# Designing a minibinder against a ferritin/DPS domain-containing protein

This site on a ferritin/DPS domain-containing protein posed a mixed chemical problem: methionines and cysteines lay along a helical surface among charged side chains. Covering nonpolar groups is generally favorable, but taking water away from neighboring charges has a cost.

Target sequence: MHNNVFDLPELTRVGSSNPFSTTDSSISRLEGMNKLISGNSLEHILCGVQANLELLHIKAKNYHWNVSGAGFQGVHGMFDELEDYARETGDRVAERMRYHCIKVDATASSYLSCAWFREGSADLDMDGMLSDMCMTLMCIIEKMDEFDSDLCTYPVDQSMLQEINEGLGKFCYFVKSNMSHSSGDVSY

Starting binder, 65 residues: SGFALFQKLYDFAVEQGDTEAQLAVPAVYWNPREALGGDKKVSDEELIAIFEKEEVLRKLQKKMQ

Modelled complex:
């Protein structure tokens, strides 16, 4: 009998009884008003993505340095690869911004003011770091999915961000595959 | 979208220092049955594990309210 008051993803998609659902009137109203008032310009989108790829780079490096425990070499190496990916794609977005004559506000304070997710904590254990990184990657992916329709008149920028988003999805798979509690993917 | 709720739950779990909930959020969100469109049968063991993690998040959500 677990089908339930608990707001499972399935129930959230079907019903709006959950006060934290995106269909909750107070939250949905605020989100709708923001879109109506400001819109998501190309500059706003590229600035946000660039900043959050830089923040992802910082978090991946934090966890690369600080992770310990069983499976260390694999997880340590994966965080290093993610750091490289975030750094390379952050640079790619920044240079595309410059193509559009948009200056990149490359300061720590500016990046933090644009953050979509919490900074990392070196005090987490390996499973905590993996879980936090999974949430971070999904956050960026979901934001970029939300922006995608705003880029219909900018097909090159849209294509670039879709490619970056696909690569982030690969790292979601890598992170999930290293979690010790991934019982849903039982091996043979 | 459904992800916004899970991000709020995760952020609250961090603020509460609830490490069990922090681990549960991505596991529930990344439910294999959900990711595959809902037709794939799951083992009894997988189903029990999903329900246990869902109960952790249900308790967390009540605290957040």
């Amino acid at each position: 009998m677990h089908n339930n008051v608990f707001d499972l993803p399935e129930l959230t998609r079907v019903g709006s009884s959950n006060p934290f659902s995106t269909t909750d009137s107070s939250i949905s109203r605020l989100e709708g008003m923001n879109k109506l008032i400001s819109g998501n310009s190309l500059e706003h989108i590229l600035c946000g993505v660039q900043a959050n790829l830089e923040l992802l780079h910082i978090k991946a490096k934090n966890y690369h340095w600080n992770v310990s425990g069983a499976g260390f070499q694999g997880v340590h190496g994966m965080f290093d690869e993610l750091e490289d990916y975030a750094r390379e794609t952050g640079d790619r977005v920044a240079e595309r911004m410059r193509y559009h004559c948009i200056k990149v506000d490359a300061t720590a304070s500016s990046y933090l003011s644009c953050a979509w997710f919490r900074e990392g904590s070196a005090d987490l254990d390996m499973d905590g770091m993996l879980s936090d990184m999974c949430m971070t990657l999904m956050c960026i992916i979901e934001k970029m999915d939300e922006f995608d329709s705003d880029l219909c008149t900018y097909p090159v920028d849209q294509s670039m961000l879709q490619e970056i988003n696909e690569g982030l999805g690969k790292f979601c798979y890598f992170v999930k595959s290293n979690m010790s509690h991934s019982s849903g993917d039982v091996s043979y | 979208s459904g992800f916004a709720l899970f991000q709020k739950l995760y952020d609250f779990a961090v603020e509460q220092g609830d490490t069990e909930a922090q681990l549960a959020v991505p596991a529930v969100y990344w439910n294999p049955r959900e990711a595959l469109g809902g037709d794939k049968k799951v083992s009894d063991e997988e189903l029990i594990a999903i329900f246990e993690k869902e109960e952790v998040l249900r308790k967390l959500q009540k605290k957040m309210q």

All structures and binding changes here were computed, and none was measured. Each round made substitutions in the baseline, meaning the best binder so far, and was compared with it.

## Round 1: F6→L and A49→G

Binder F6 in helix 1 grazed target M135, and A49 in helix 3 grazed target S183. The pair was predicted to be harmless, and the baseline stayed. L6 still brushed M135, G49 had no lasting contact, and a shifted pose paired binder K41 with target E142. Neither original side chain seemed essential.

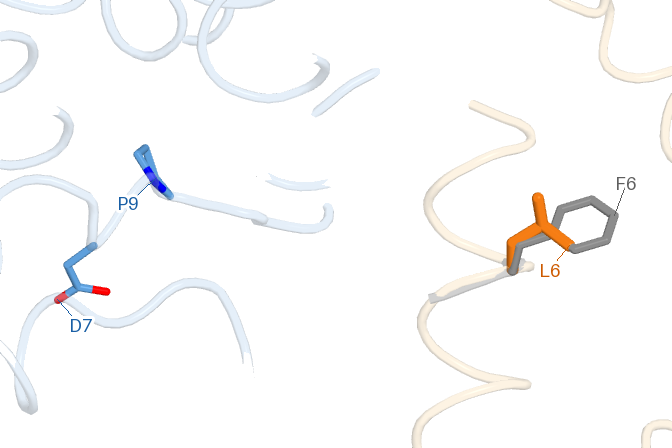
F6→L, with the old side chain gray, the new one orange, and target D7 and P9 blue. In every panel, a dashed line is a polar contact in that particular model; the text goes by what most predictions agree on, which may be fewer bonds.

## Round 2: Q7→I and V14→I

In helix 1, Q7 hydrogen-bonded to the target's W116 backbone, while V14 rested on target R118. The variant ranked about the same and was set aside. I7 lay against target M135 and C139, and I14 kept R118. Binder E15 lost its salt bridge to R118, so gains and losses may have cancelled.

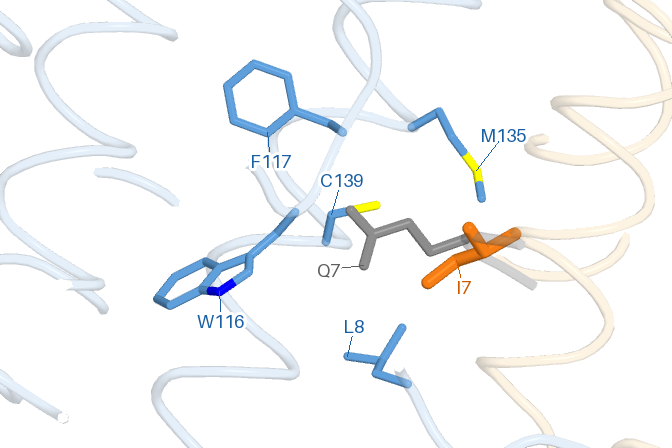
Q7→I with target W116, F117, M135 and C139.

## Round 3: S1→Y and F3→M

The binder's terminal S1 had no regular partner, whereas F3 in helix 1 covered target M135, M138, C139 and E142. Predicted affinity decreased sharply. No reliable pose emerged. Losing the broad aromatic contact was a plausible cause, although neither substitution was tested alone.

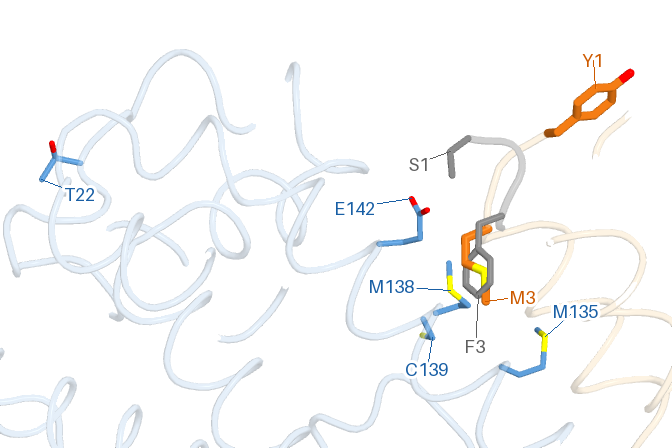
F3→M and S1→Y with target M135, M138, C139 and E142.

## Round 4: T19→K and I50→A

Neither T19 in helix 2 nor I50 in helix 3 touched the target consistently. This pair ranked better and entered the baseline. The pose moved, but neither new residue found a steady partner, so the contacts left the gain unexplained.

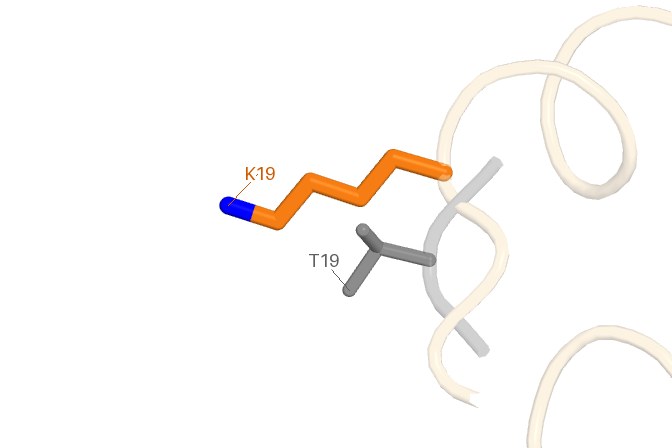
T19→K, with no target residue near enough to draw.

## Round 5: Q7→G and Y10→H

Binder Q7 bonded to the target's W116 backbone. Y10, a helical turn away, hydrogen-bonded to target D132 and leaned on M135. The substitutions were predicted to impair binding and were dropped. G7 only skimmed M135, while H10 bonded to target S131 and binder Q22 lost its own bond there. Lost hydrogen bonds, or glycine loosening the helix, could have been responsible.

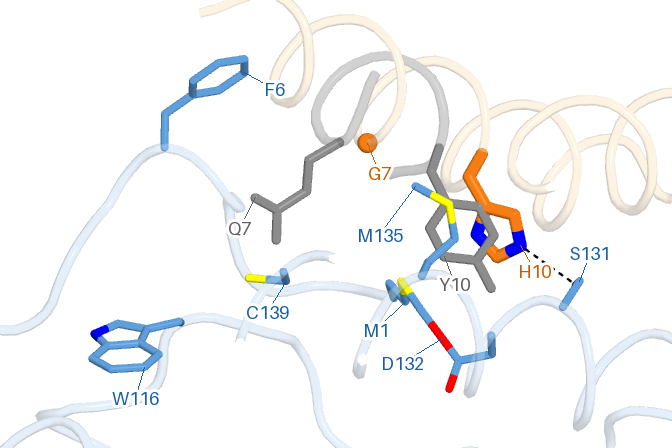
Y10→H and Q7→G with target W116, S131, D132 and M135.

## Round 6: F3→K and F6→L

Binder F3 sat on the target's methionine-rich patch, with F6 at its edge by M135. The variant ranked far worse and could not be placed with confidence. Since F6→L had been tolerated in round 1, the likelier problem was a charged lysine replacing a ring on a largely nonpolar surface.

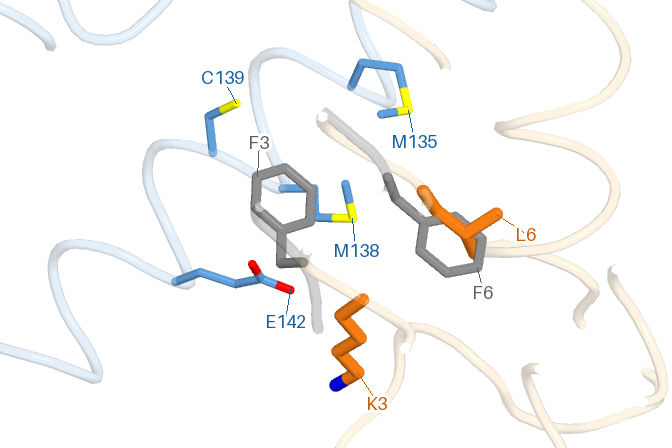
F3→K and F6→L with target M135, M138, C139 and E142.

## Round 7: F6→A and Q22→A

Binder F6 lightly touched target M135, and Q22 in helix 2 hydrogen-bonded through its backbone to target S131. Predicted affinity hardly changed, leaving the baseline in place. Both contacts survived, which made sense because a backbone bond does not require the glutamine side chain.

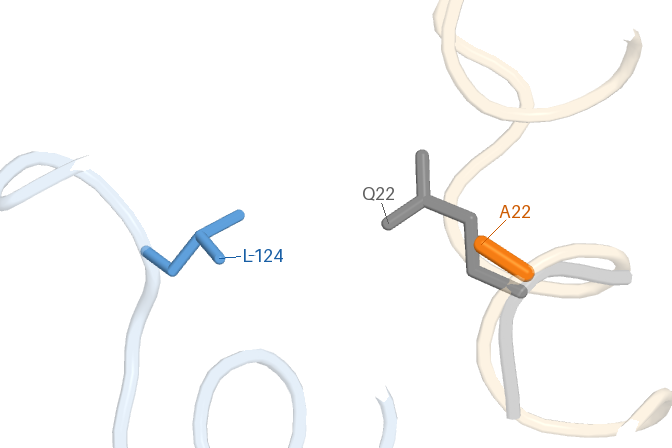
Q22→A with target L124.

## Round 8: A4→Y and V25→L

A4 in helix 1 had no persistent contact, while V25 in helix 2 rested against target M135. Enlarging both was predicted to be harmful. In the shifted pose, Y4 hydrogen-bonded to target E146, but L25 lost M135. The added bulk may have disturbed the fit more than the new bond could repay.

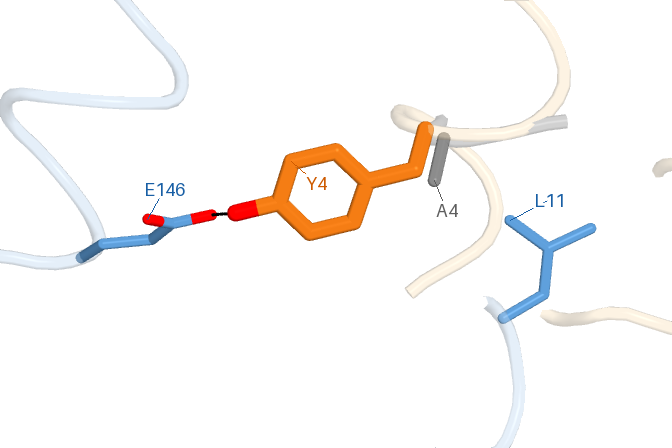
A4→Y with target L11 and E146, the old binder overlaid on the new pose.

## Round 9: K8→Y and R33→A

K8 in helix 1 lacked a steady partner, but R33 in helix 2 formed a salt bridge with target E142. Predicted affinity decreased steeply, and no dependable pose remained. Removing a positive charge beside that acid was the simplest explanation, though Y8 could have contributed.

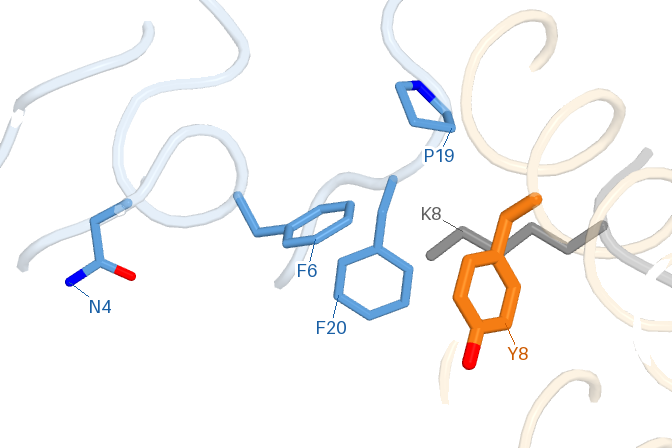
K8→Y with target N4, F6, P19 and F20.

## Round 10: F3→K and K8→A

Binder F3 spanned target M135, M138, C139 and E142, while K8 made no stable contact. The result ranked far worse, with its placement uncertain. F3→K had now fared badly with different partners, strengthening the case against lysine there.

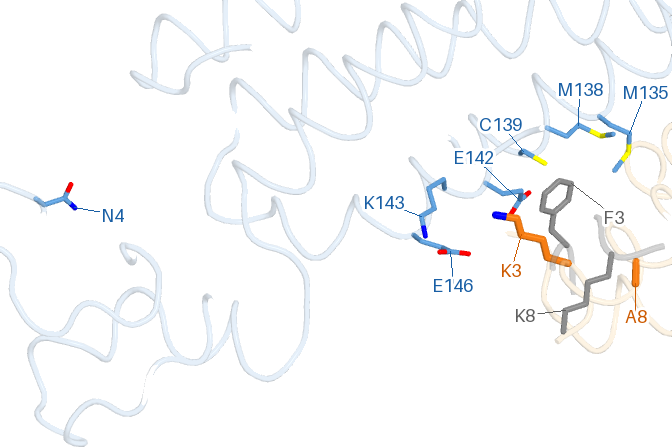
F3→K and K8→A with target M135, M138, C139 and E142.

## Round 11: F3→A and R33→K

These substitutions replaced the binder ring on target M135 and M138, and the arginine paired with target E142. They were predicted to impair binding. A3 reached only E142, and K33 held no salt bridge as the pose moved. Alanine was probably too small for the patch, while keeping the charge at binder position 33 did not guarantee keeping its contact.

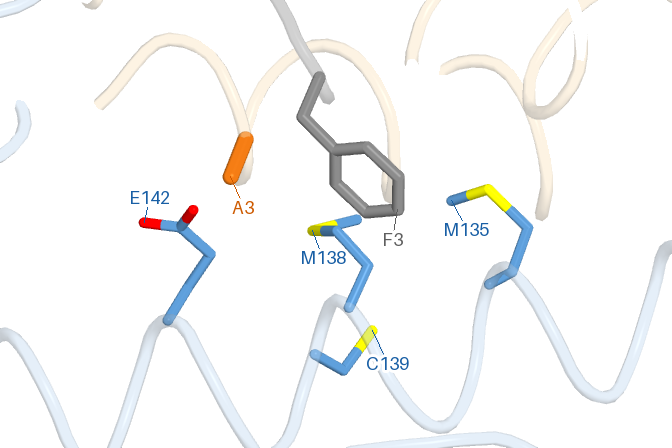
F3→A with target M135, M138, C139 and E142.

## Round 12: P32→L and D39→K

P32 in helix 2 and D39 in a binder loop had no sustained target contacts. Predicted affinity increased, and both substitutions were carried forward. Neither new residue engaged the target, but the pose changed. Binder F6 settled onto target M135 and M138, F3 left M135, and Y10 gained a bond to target S131. Removing a helical proline or adding positive charge toward an acidic surface might have helped indirectly.

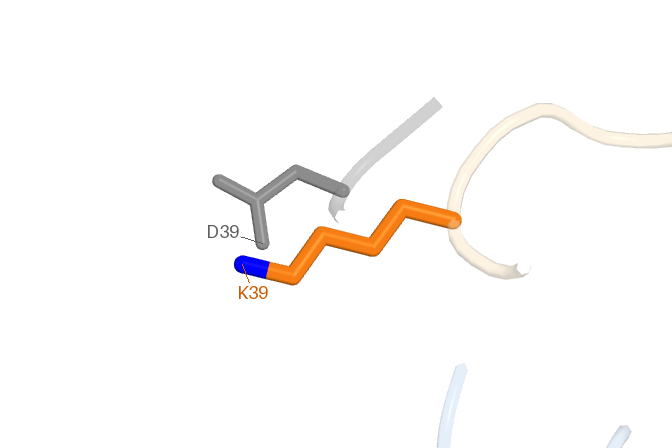
D39→K, the old binder overlaid on the new pose, with no target residue close enough to show.

## Round 13: Y10→F and W30→K

Binder Y10 bonded to target S131 and the D132 backbone, and touched M135. W30 in helix 2 lay across target M138, G169, C172 and K176. The pair was predicted to be very harmful and gave no trustworthy pose. Lysine plausibly cost a large nonpolar contact while bringing like charge toward K176, but this round could not separate that from losing the tyrosine hydroxyl.

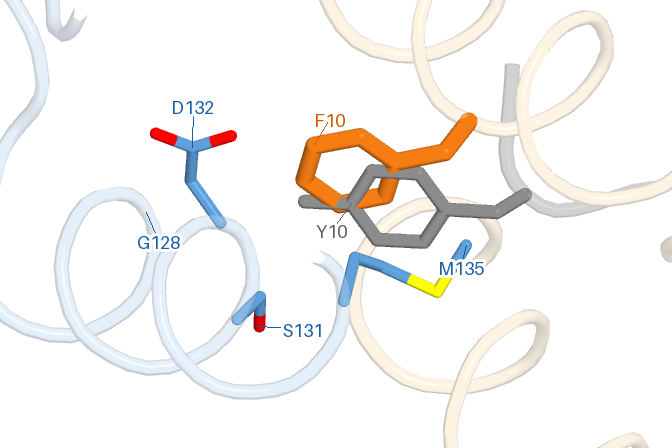
Y10→F with target G128, S131, D132 and M135.

## Round 14: F6→A and Y10→F

Binder F6 now contacted target M135 and M138, while Y10 retained its bonds to target S131 and D132. Together the substitutions were predicted to improve binding, and both joined the baseline. F10 stayed against S131 and M135 without hydrogen bonds, A6 barely reached M135, and binder F3 regained it. Trimming position 6 may have let the remaining rings fit better. The hydroxyl looked dispensable, pointing to W30→K as the main liability in round 13.

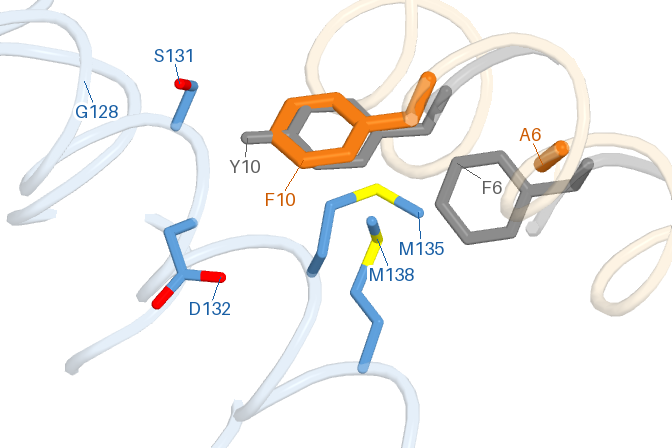
Y10→F and F6→A with target S131, D132, M135 and M138.

## Round 15: Q7→M and F10→E

Binder Q7 and F10 both touched target M135, with F10 also against S131. The variant ranked far worse. M7 added target C139, but E10 put a negative charge beside target D132. Repulsion and loss of the ring were the likely causes, especially as a nonpolar residue at position 7 had been tolerated in round 2.

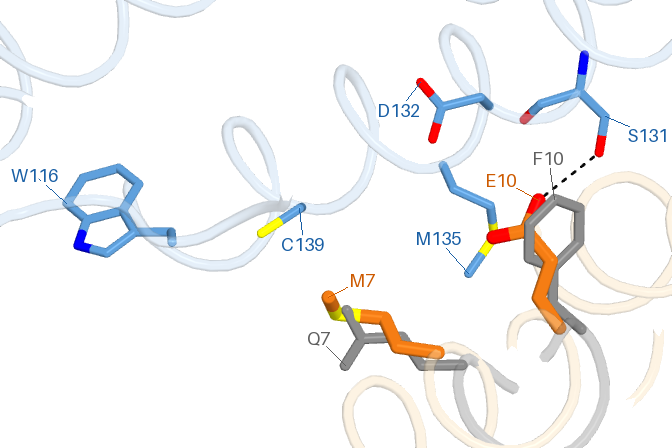
F10→E and Q7→M with target S131, D132, M135 and C139.

## Round 16: Q22→L and A50→Y

In this baseline, binder Q22 just reached target S131, and A50 sat against target Y188. Predicted affinity decreased greatly. L22 made the backbone bond to S131, but Y50 lost Y188, and helix 2 lost contacts with target M179, K176 and G184. A bulky residue at position 50 may have disrupted the fit against the target's tail, although L22 could have shared the blame.

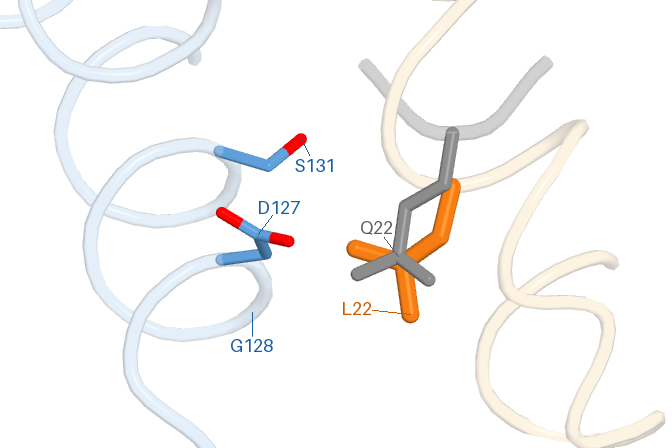
Q22→L with target D127, G128 and S131.

## The overall best design

The round 14 baseline ranked far better than the start. It carried F6→A, Y10→F, T19→K, P32→L, D39→K and I50→A.

Final sequence: SGFALAQKLFDFAVEQGDKEAQLAVPAVYWNLREALGGKKKVSDEELIAAFEKEEVLRKLQKKMQ

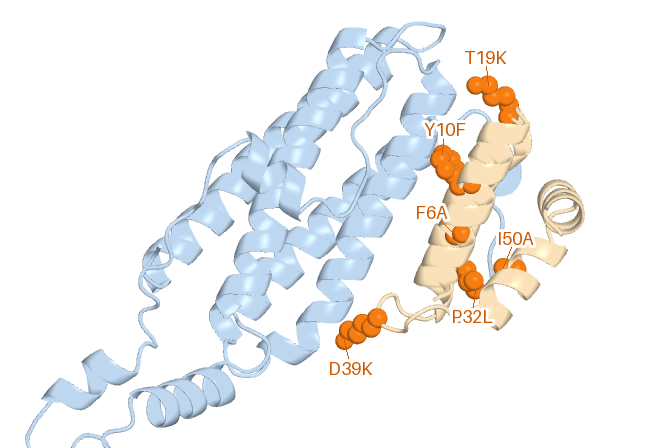
The final complex, with the target pale blue, the binder pale orange, and side chains differing from the start as orange spheres.

## What this target wanted from a binder

The predictions favored aromatic residues at binder positions 3, 10 and 30, covering the surface around target M135 and M138. Phenylalanine sufficed at position 10, and binder P26 and Y29 extended that packing.

Complementary charges bordered this patch in the confidently modelled final complex. Binder R33 paired with target E142 and D145, binder K41 with target E146, binder K19 with target D125, and binder D11 with target R118. The target's tail residue Y188 met binder V28, N31 and A50, among others.

The best-ranked design also had alanines at positions 6 and 50, leucine at 32 and lysine at 39, though each arrived as half of a pair. With the same caution about paired substitutions, the predictions argued against replacing the aromatic anchors, particularly with charged residues, against removing R33, and against adding bulk at position 50 or at positions 4 and 25 together.